Mutating a minibinder against a human PH domain

The target is the PH domain of human oxysterol-binding protein-related protein 6.

Target sequence: PDKHEGFMLKKRKWPLKGWHKRFFVLDNGMLKYSKAPLDIQKGKVHGSIDVGLSVMSIKKKARRIDLDTEEHIYHLKVKSQDWFDAWVSKLRHHRL

Starting minibinder: MTVEELIRLGEIILKDHQRKFRKFKRILRKAGGKEERKKLKAEHKKILMKLVPIYEKIYKLSDEHPDLNEISYKIYDLIDETGAVIQSQ

Predicted structure:
């Protein structure tokens, strides 16, 4: 029951702008993401974030989650309040 | 234009920009100072910004045509790597 997955919006790195949808899989403290679920099943990921080694910031009113690693700050946004609450809960659990 | 033709066009564009990026990196390593490096990065930024709208179109179409995902990933990776080099110190 520690695994959690679903779509979130991730802020794009310069020179790209705006937000794009990525599929995230949280498992054993690692948050991996890709464009689509099938890509993760094939082992194709756009990136991987060690949640335990990141500094997490929560902006509840904006439904935003920031994960600050030594190399990059990942800005995540969840459109649904229910999904946002679930993601925050699971991320906190995996940071322990 | 078919999805297969778009993939082939995307591969051509990708290879062209990969060549330009490799040349940019070589010239950047040989640059004699901070001002020259800044000028070279400004020049290559113009090239990168031409690739961005092409990527955006392919990315948007990939929502409905999963066969575009592979070329979309490759172009994204090039944009990301090139952007990092331009923004590095």
């Amino acid at each position: 029951p520690d695994k959690h997955e679903g779509f979130m919006l991730k802020k794009r790195k310069w020179p790209l702008k705006g937000w794009h949808k990525r599929f995230f899989v949280l498992d054993n403290g690692m948050l991996k993401y890709s464009k689509a679920p099938l890509d993760i099943q094939k082992g194709k990921v756009h990136g991987s974030i060690d949640v335990g080694l990141s500094v997490m910031s929560i902006k509840k009113k904006a439904r935003r989650i920031d994960l600050d690693t030594e190399e990059h700050i990942y800005h995540l946004k969840v459109k649904s309040q229910d999904w946002f609450d679930a993601w925050v809960s699971k991320l906190r659990h995996h940071r322990l | 234009m078919t999805v297969e033709e778009l993939i082939r066009l995307g591969e051509i564009i990708l290879k062209d920009h990969q060549r330009k990026f490799r040349k940019f990196k070589r010239i950047l390593r040989k640059a004699g100072g901070k001002e020259e490096r800044k000028k070279l990065k400004a020049e290559h930024k113009k090239i990168l910004m031409k690739l961005v709208p092409i990527y955006e179109k392919i990315y948007k179409l990939s929502d409905e045509h999963p066969d575009l995902n592979e070329i979309s990933y490759k172009i994204y990776d090039l944009i990301d790597e090139t952007g990092a080099v331009i923004q590095s110190q």

Every structure and outcome here reflects a computer prediction of the interface, not a laboratory measurement.

The first trial, E56Y, is predicted to give a worse binder than the starting design. E56, on the binder's second helix, forms a salt bridge with target R12. With tyrosine there, the binder cannot be placed reliably, so the missing negative charge is only a likely explanation.

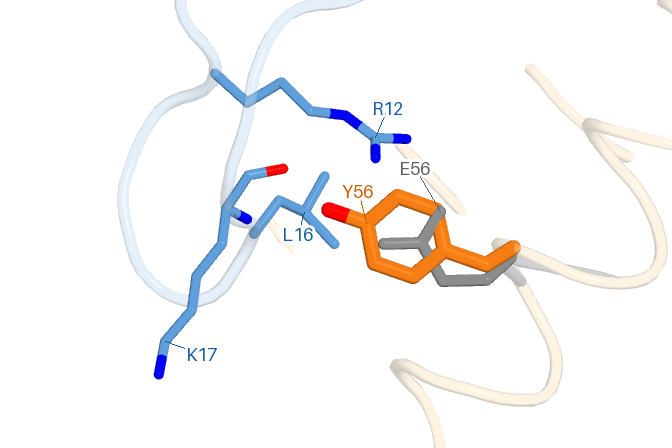
E56Y overlaid on the earlier pose, with the old side chain gray, the new one orange, and target R12, L16 and K17 blue. The close-ups each come from a single predicted structure, whose polar contacts are dashed; only those that persist from model to model count as bonds in the text.

There is reason to expect that D80N, on the third helix, strengthens binding. The aspartate pairs with target K13, whereas the neutral asparagine only grazes K13 and L16. Elsewhere, binder Y59 gains a hydrogen bond to target H20. The contacts leave it unclear why this trade is favorable, but D80N becomes the running best.

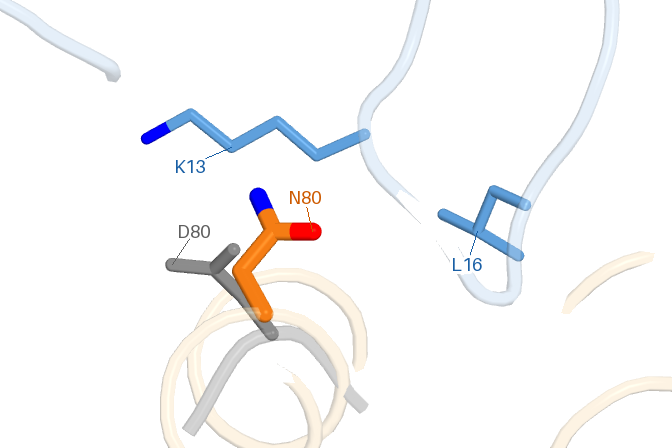
D80N beside target K13 and L16.

Given I79E, the model expects greatly diminished binding. I79, on the third helix, rests against target P15 and L16, and the glutamate variant has no dependable placement. These nonpolar loop residues probably offer a charged group nothing to replace the water it must shed.

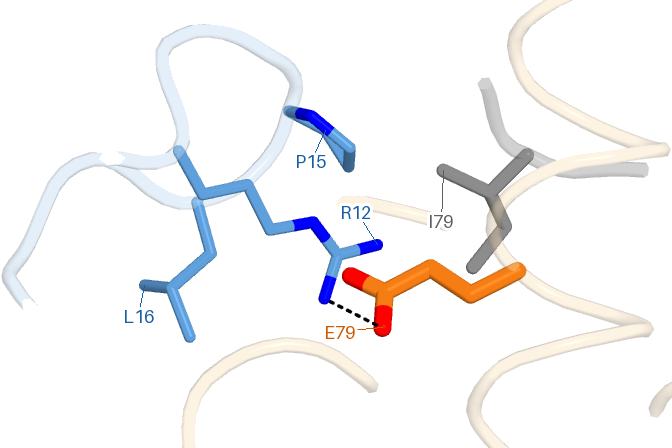
I79E with target R12, P15 and L16.

The I86K variant shows sharply reduced predicted binding. Farther along the third helix, I86 lies against target W14, and with lysine the arrangement of the complex becomes uncertain. Lysine can interact well with aromatic rings, but this spot seems to suit a branched hydrocarbon better.

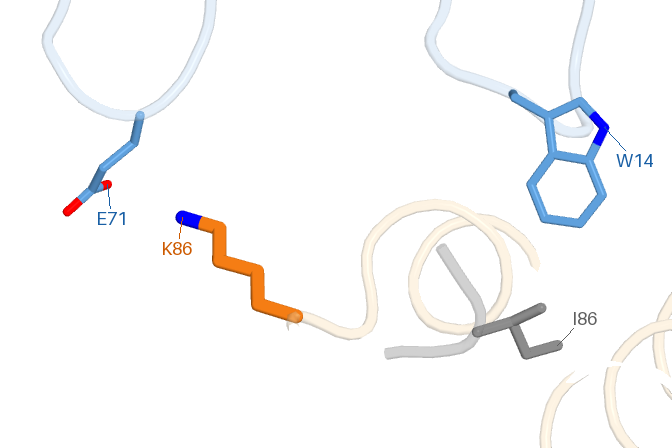
I86K overlaid on the earlier pose, near target W14 and E71.

Carrying M49Q+I86K, the modelled complex appears much less stable than the running best. Binder M49 only brushes target P15 beforehand, while I86 covers target W14, and no trustworthy pose emerges afterward. I86K is very costly alone, so all this shows of M49Q is that it offers no rescue.

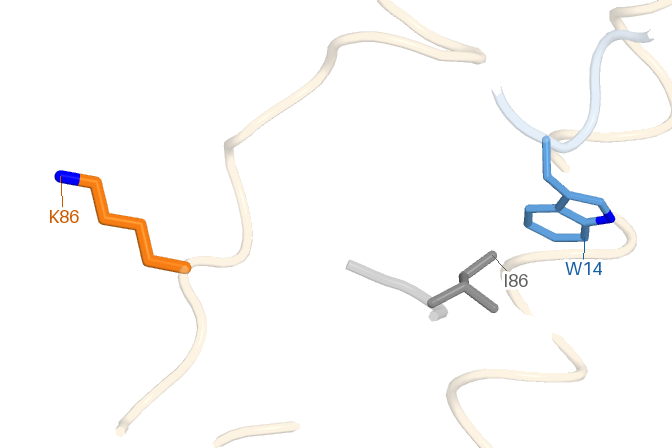
I86K from M49Q+I86K, overlaid on the earlier pose beside target W14.

The E56Y+I79F variant is predicted to be a worse binder than the running best. Y56 gives up the salt bridge to target R12, instead leaning on target L16 and hydrogen bonding to the backbone of K17. F79 keeps isoleucine's partners, target P15 and L16. Packing shifts around them: binder M49 and Y76 gain contacts, but L48 leaves target W14 and V52 leaves target P15. Binder Y59 also loses its bond to target H20. The result resembles that of E56Y alone, leaving phenylalanine's own effect unknown.

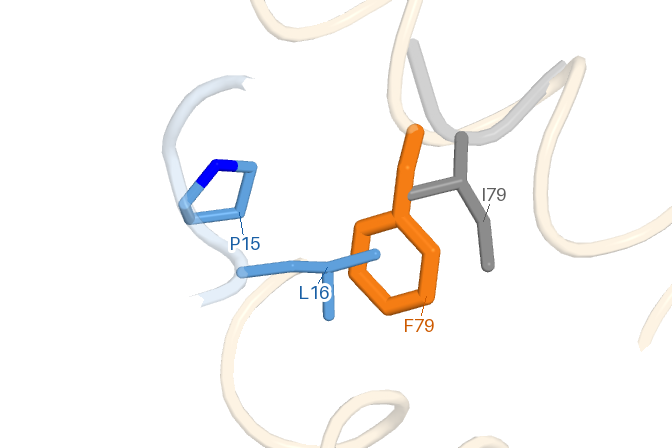
I79F from E56Y+I79F, with target P15 and L16.

G83K can be expected to make binding much weaker. Binder G83 sits on the third helix, just within reach of target W14 and P15, and the lysine variant yields no reliable pose. Having no side chain may be what lets this part of the helix approach the target's loop.

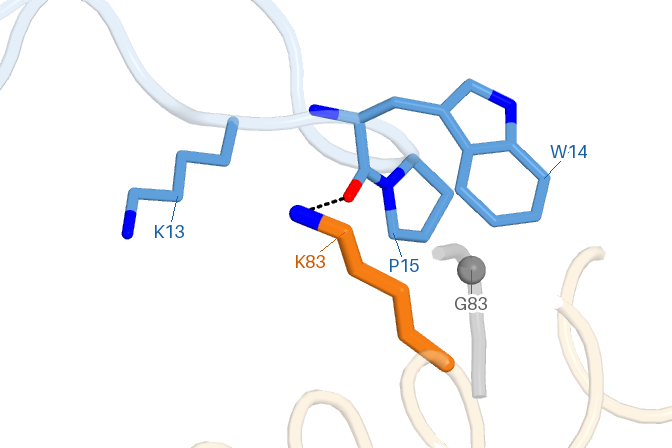
G83K beside target K13, W14 and P15.

With Q87W, the model expects a large drop in binding. Q87, near the binder's end, lies against target W14. Two tryptophans could stack in principle, but no convincing arrangement appears, perhaps because the rigid ring does not fit where the flexible glutamine does.

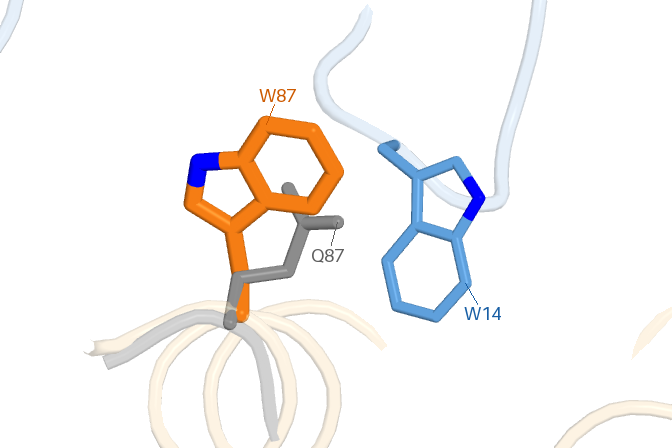
Q87W overlaid on the earlier pose, next to target W14.

The Y55L variant shows reduced binding in the prediction. Both side chains contact target L16 from the second helix. Binder M49, Y73 and Y76 gain packing, while Y59 loses its hydrogen bond to target H20. The larger tyrosine may help seat its neighbors in a way that leucine does not.

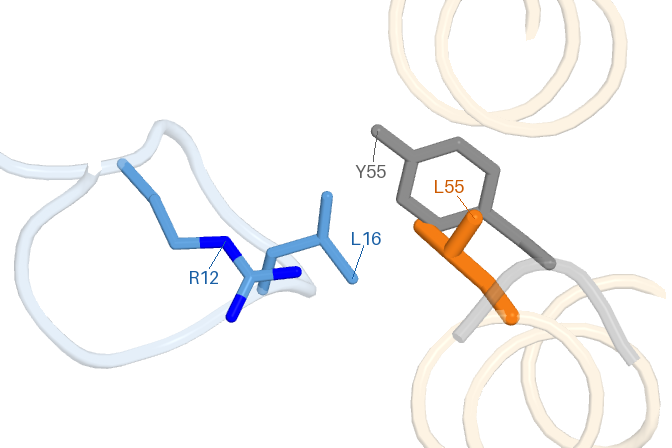
Y55L with target R12 and L16.

With E56L, the computed complex looks less stable than the running best. Leucine cannot form the salt bridge and only skims target R12 and L16. Binder M49 settles onto target P15, but Y59 loses its hold on target H20. Together with the tyrosine trials, this suggests that position 56 needs a negative charge facing the arginine.

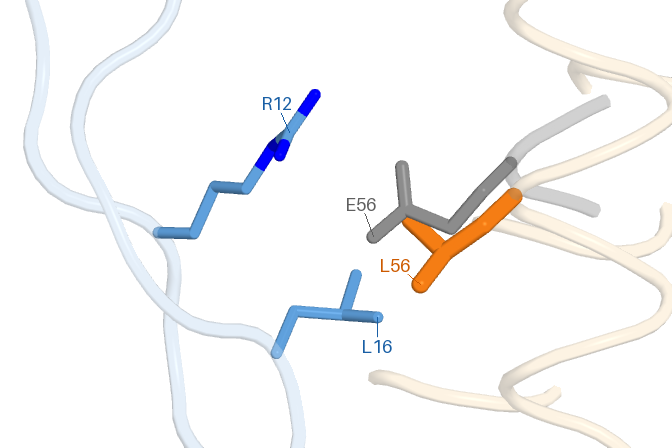
E56L beside target R12 and L16.

E56D+D63L gives a poorer predicted binder than the running best. The shorter D56 still reaches target R12, but L63 abandons the salt bridge to target K35 and finds no lasting partner. Binder N69 picks up a hydrogen bond to K35, while Y59 loses its bonds to target H20, R22 and K35. Either the shorter acid or the removed charge could be responsible.

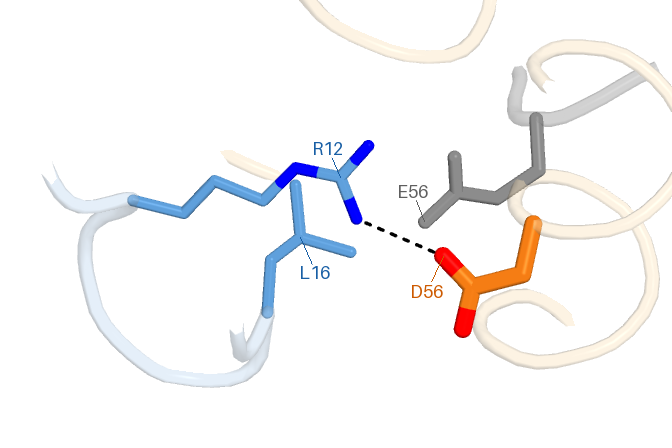
E56D from E56D+D63L, with target R12 and L16.

There is reason to expect that L48D weakens binding greatly. L48, on the second helix, nestles against target W14 and P15, and the aspartate variant cannot be positioned with confidence. As with I79E, the likely problem is a charge pressed against the nonpolar part of this loop.

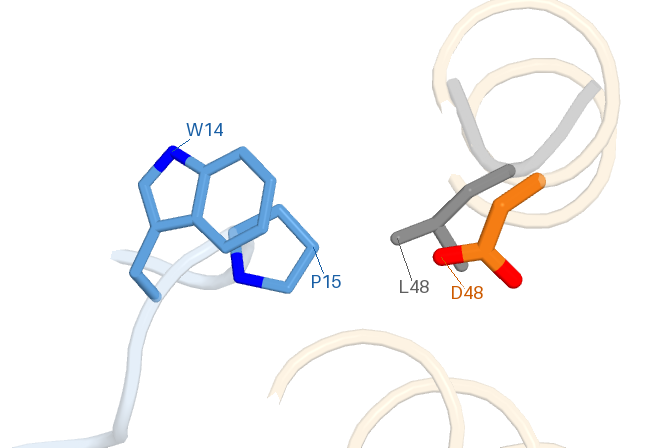
L48D overlaid on the earlier pose, beside target W14 and P15.

Given D63A, the model expects diminished binding. The salt bridge from the second helix to target K35 disappears, and alanine makes no consistent contact in its place. Binder Y59, a helical turn away, loses its contacts with target H20 and its hydrogen bond to R22. D63 may therefore both attract the lysine and hold Y59 in position.

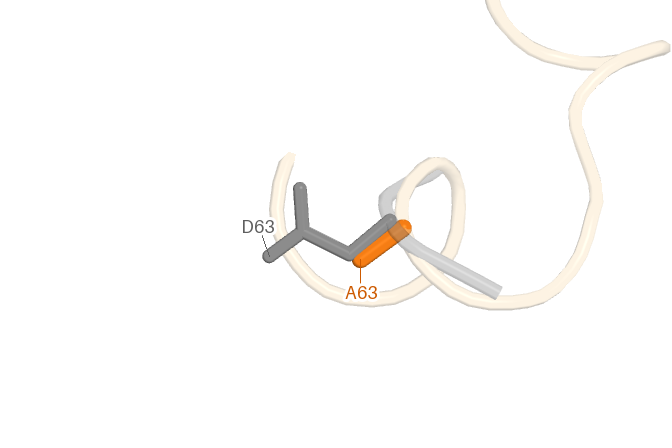
D63A with the old binder overlaid on the new pose and no target residue near enough to draw.

The K15R+Y76E variant shows greatly improved predicted binding. Position 15, on the binder's first helix, has no regular contact with the target as either residue. On the third helix, Y76 touches target L16, and E76 keeps that contact while adding packing against target H46 and a salt bridge to R22. Binder M49 also engages target P15, and N69 hydrogen bonds to target D39. The new charge pair is a plausible cause, although neither mutation is tested alone. Both join D80N in the running best.

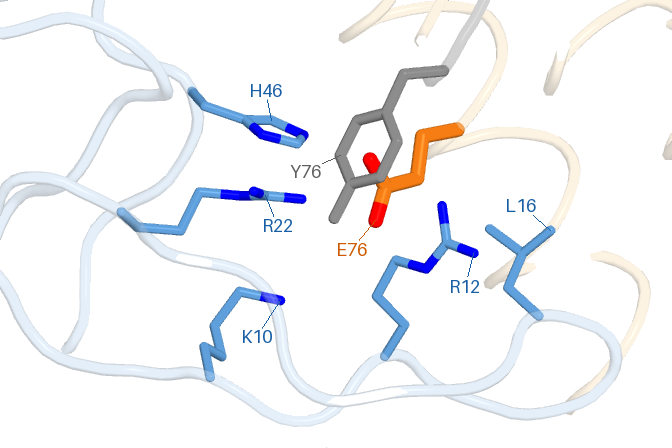
Y76E from K15R+Y76E, with target K10, R12, L16, R22 and H46.

Carrying L48M+D63F, the modelled complex appears far less stable than the running best. L48 now rests only on target P15, and methionine reaches W14 as well. F63 lies against target K35 but cannot pair with its charge. Binder Y55 gains a hydrogen bond to target H20, while V52, Y59 and N69 each lose some contact. The lost salt bridge echoes D63A, though methionine may share the cost.

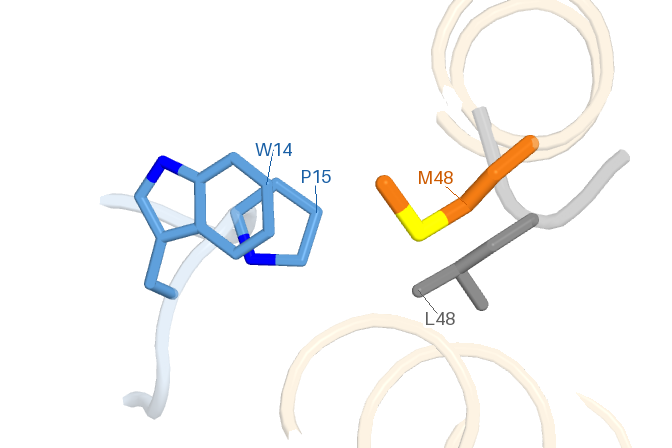
L48M from L48M+D63F, beside target W14 and P15.

D77H is expected to make binding much weaker. D77, on the third helix, hydrogen bonds to target H46, whereas histidine finds no stable partner. Binder N69 also lets go of target D39, and the backbone of Y59 loses its bond to target K35. The small acid probably helps anchor this polar end of the interface.

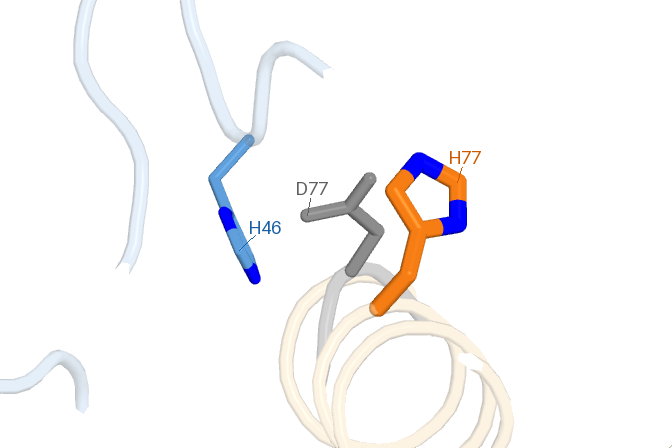
D77H next to target H46.

The overall best design carries K15R+Y76E+D80N. It is predicted to bind far better than the start, and its interface is modelled with confidence.

Final sequence: MTVEELIRLGEIILRDHQRKFRKFKRILRKAGGKEERKKLKAEHKKILMKLVPIYEKIYKLSDEHPDLNEISYKIEDLINETGAVIQSQ

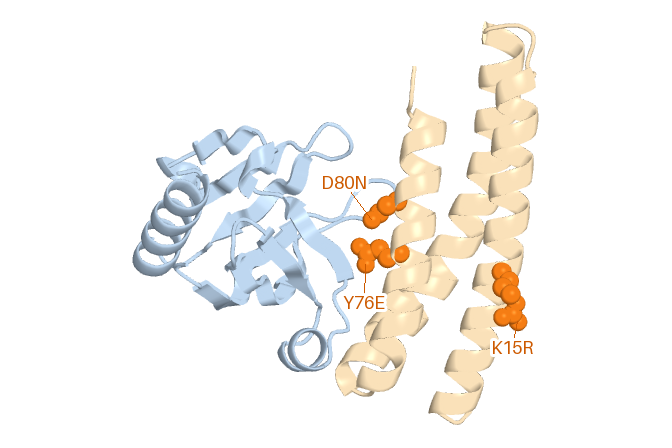
The whole final complex, with the target pale blue, the binder pale orange and the side chains that differ from the start as orange spheres.

The predictions favor a binder that meets the target's W14, P15 and L16 with mostly nonpolar surface. Binder L48, M49, V52, Y55, I79 and I86 supply it, with K45 and Q87 also flanking the tryptophan. They favor keeping tyrosine at 55, glycine at 83 and glutamine at 87, and avoiding acids at 48 or 79 and lysine at 83 or 86.

Around that patch, the predictions favor acids at binder positions 56, 63, 76 and 77, facing target R12, K35, R22 and H46 respectively, though the evidence for E76 comes paired with K15R. Binder Y59, S62, N69 and Y73 add hydrogen bonds, but are not tested by mutation. Position 80 is the exception to charge pairing, since neutral asparagine fares better than aspartate beside target K13. At 56 and 63, the predictions favor keeping the salt bridges over trading them for nonpolar or aromatic packing.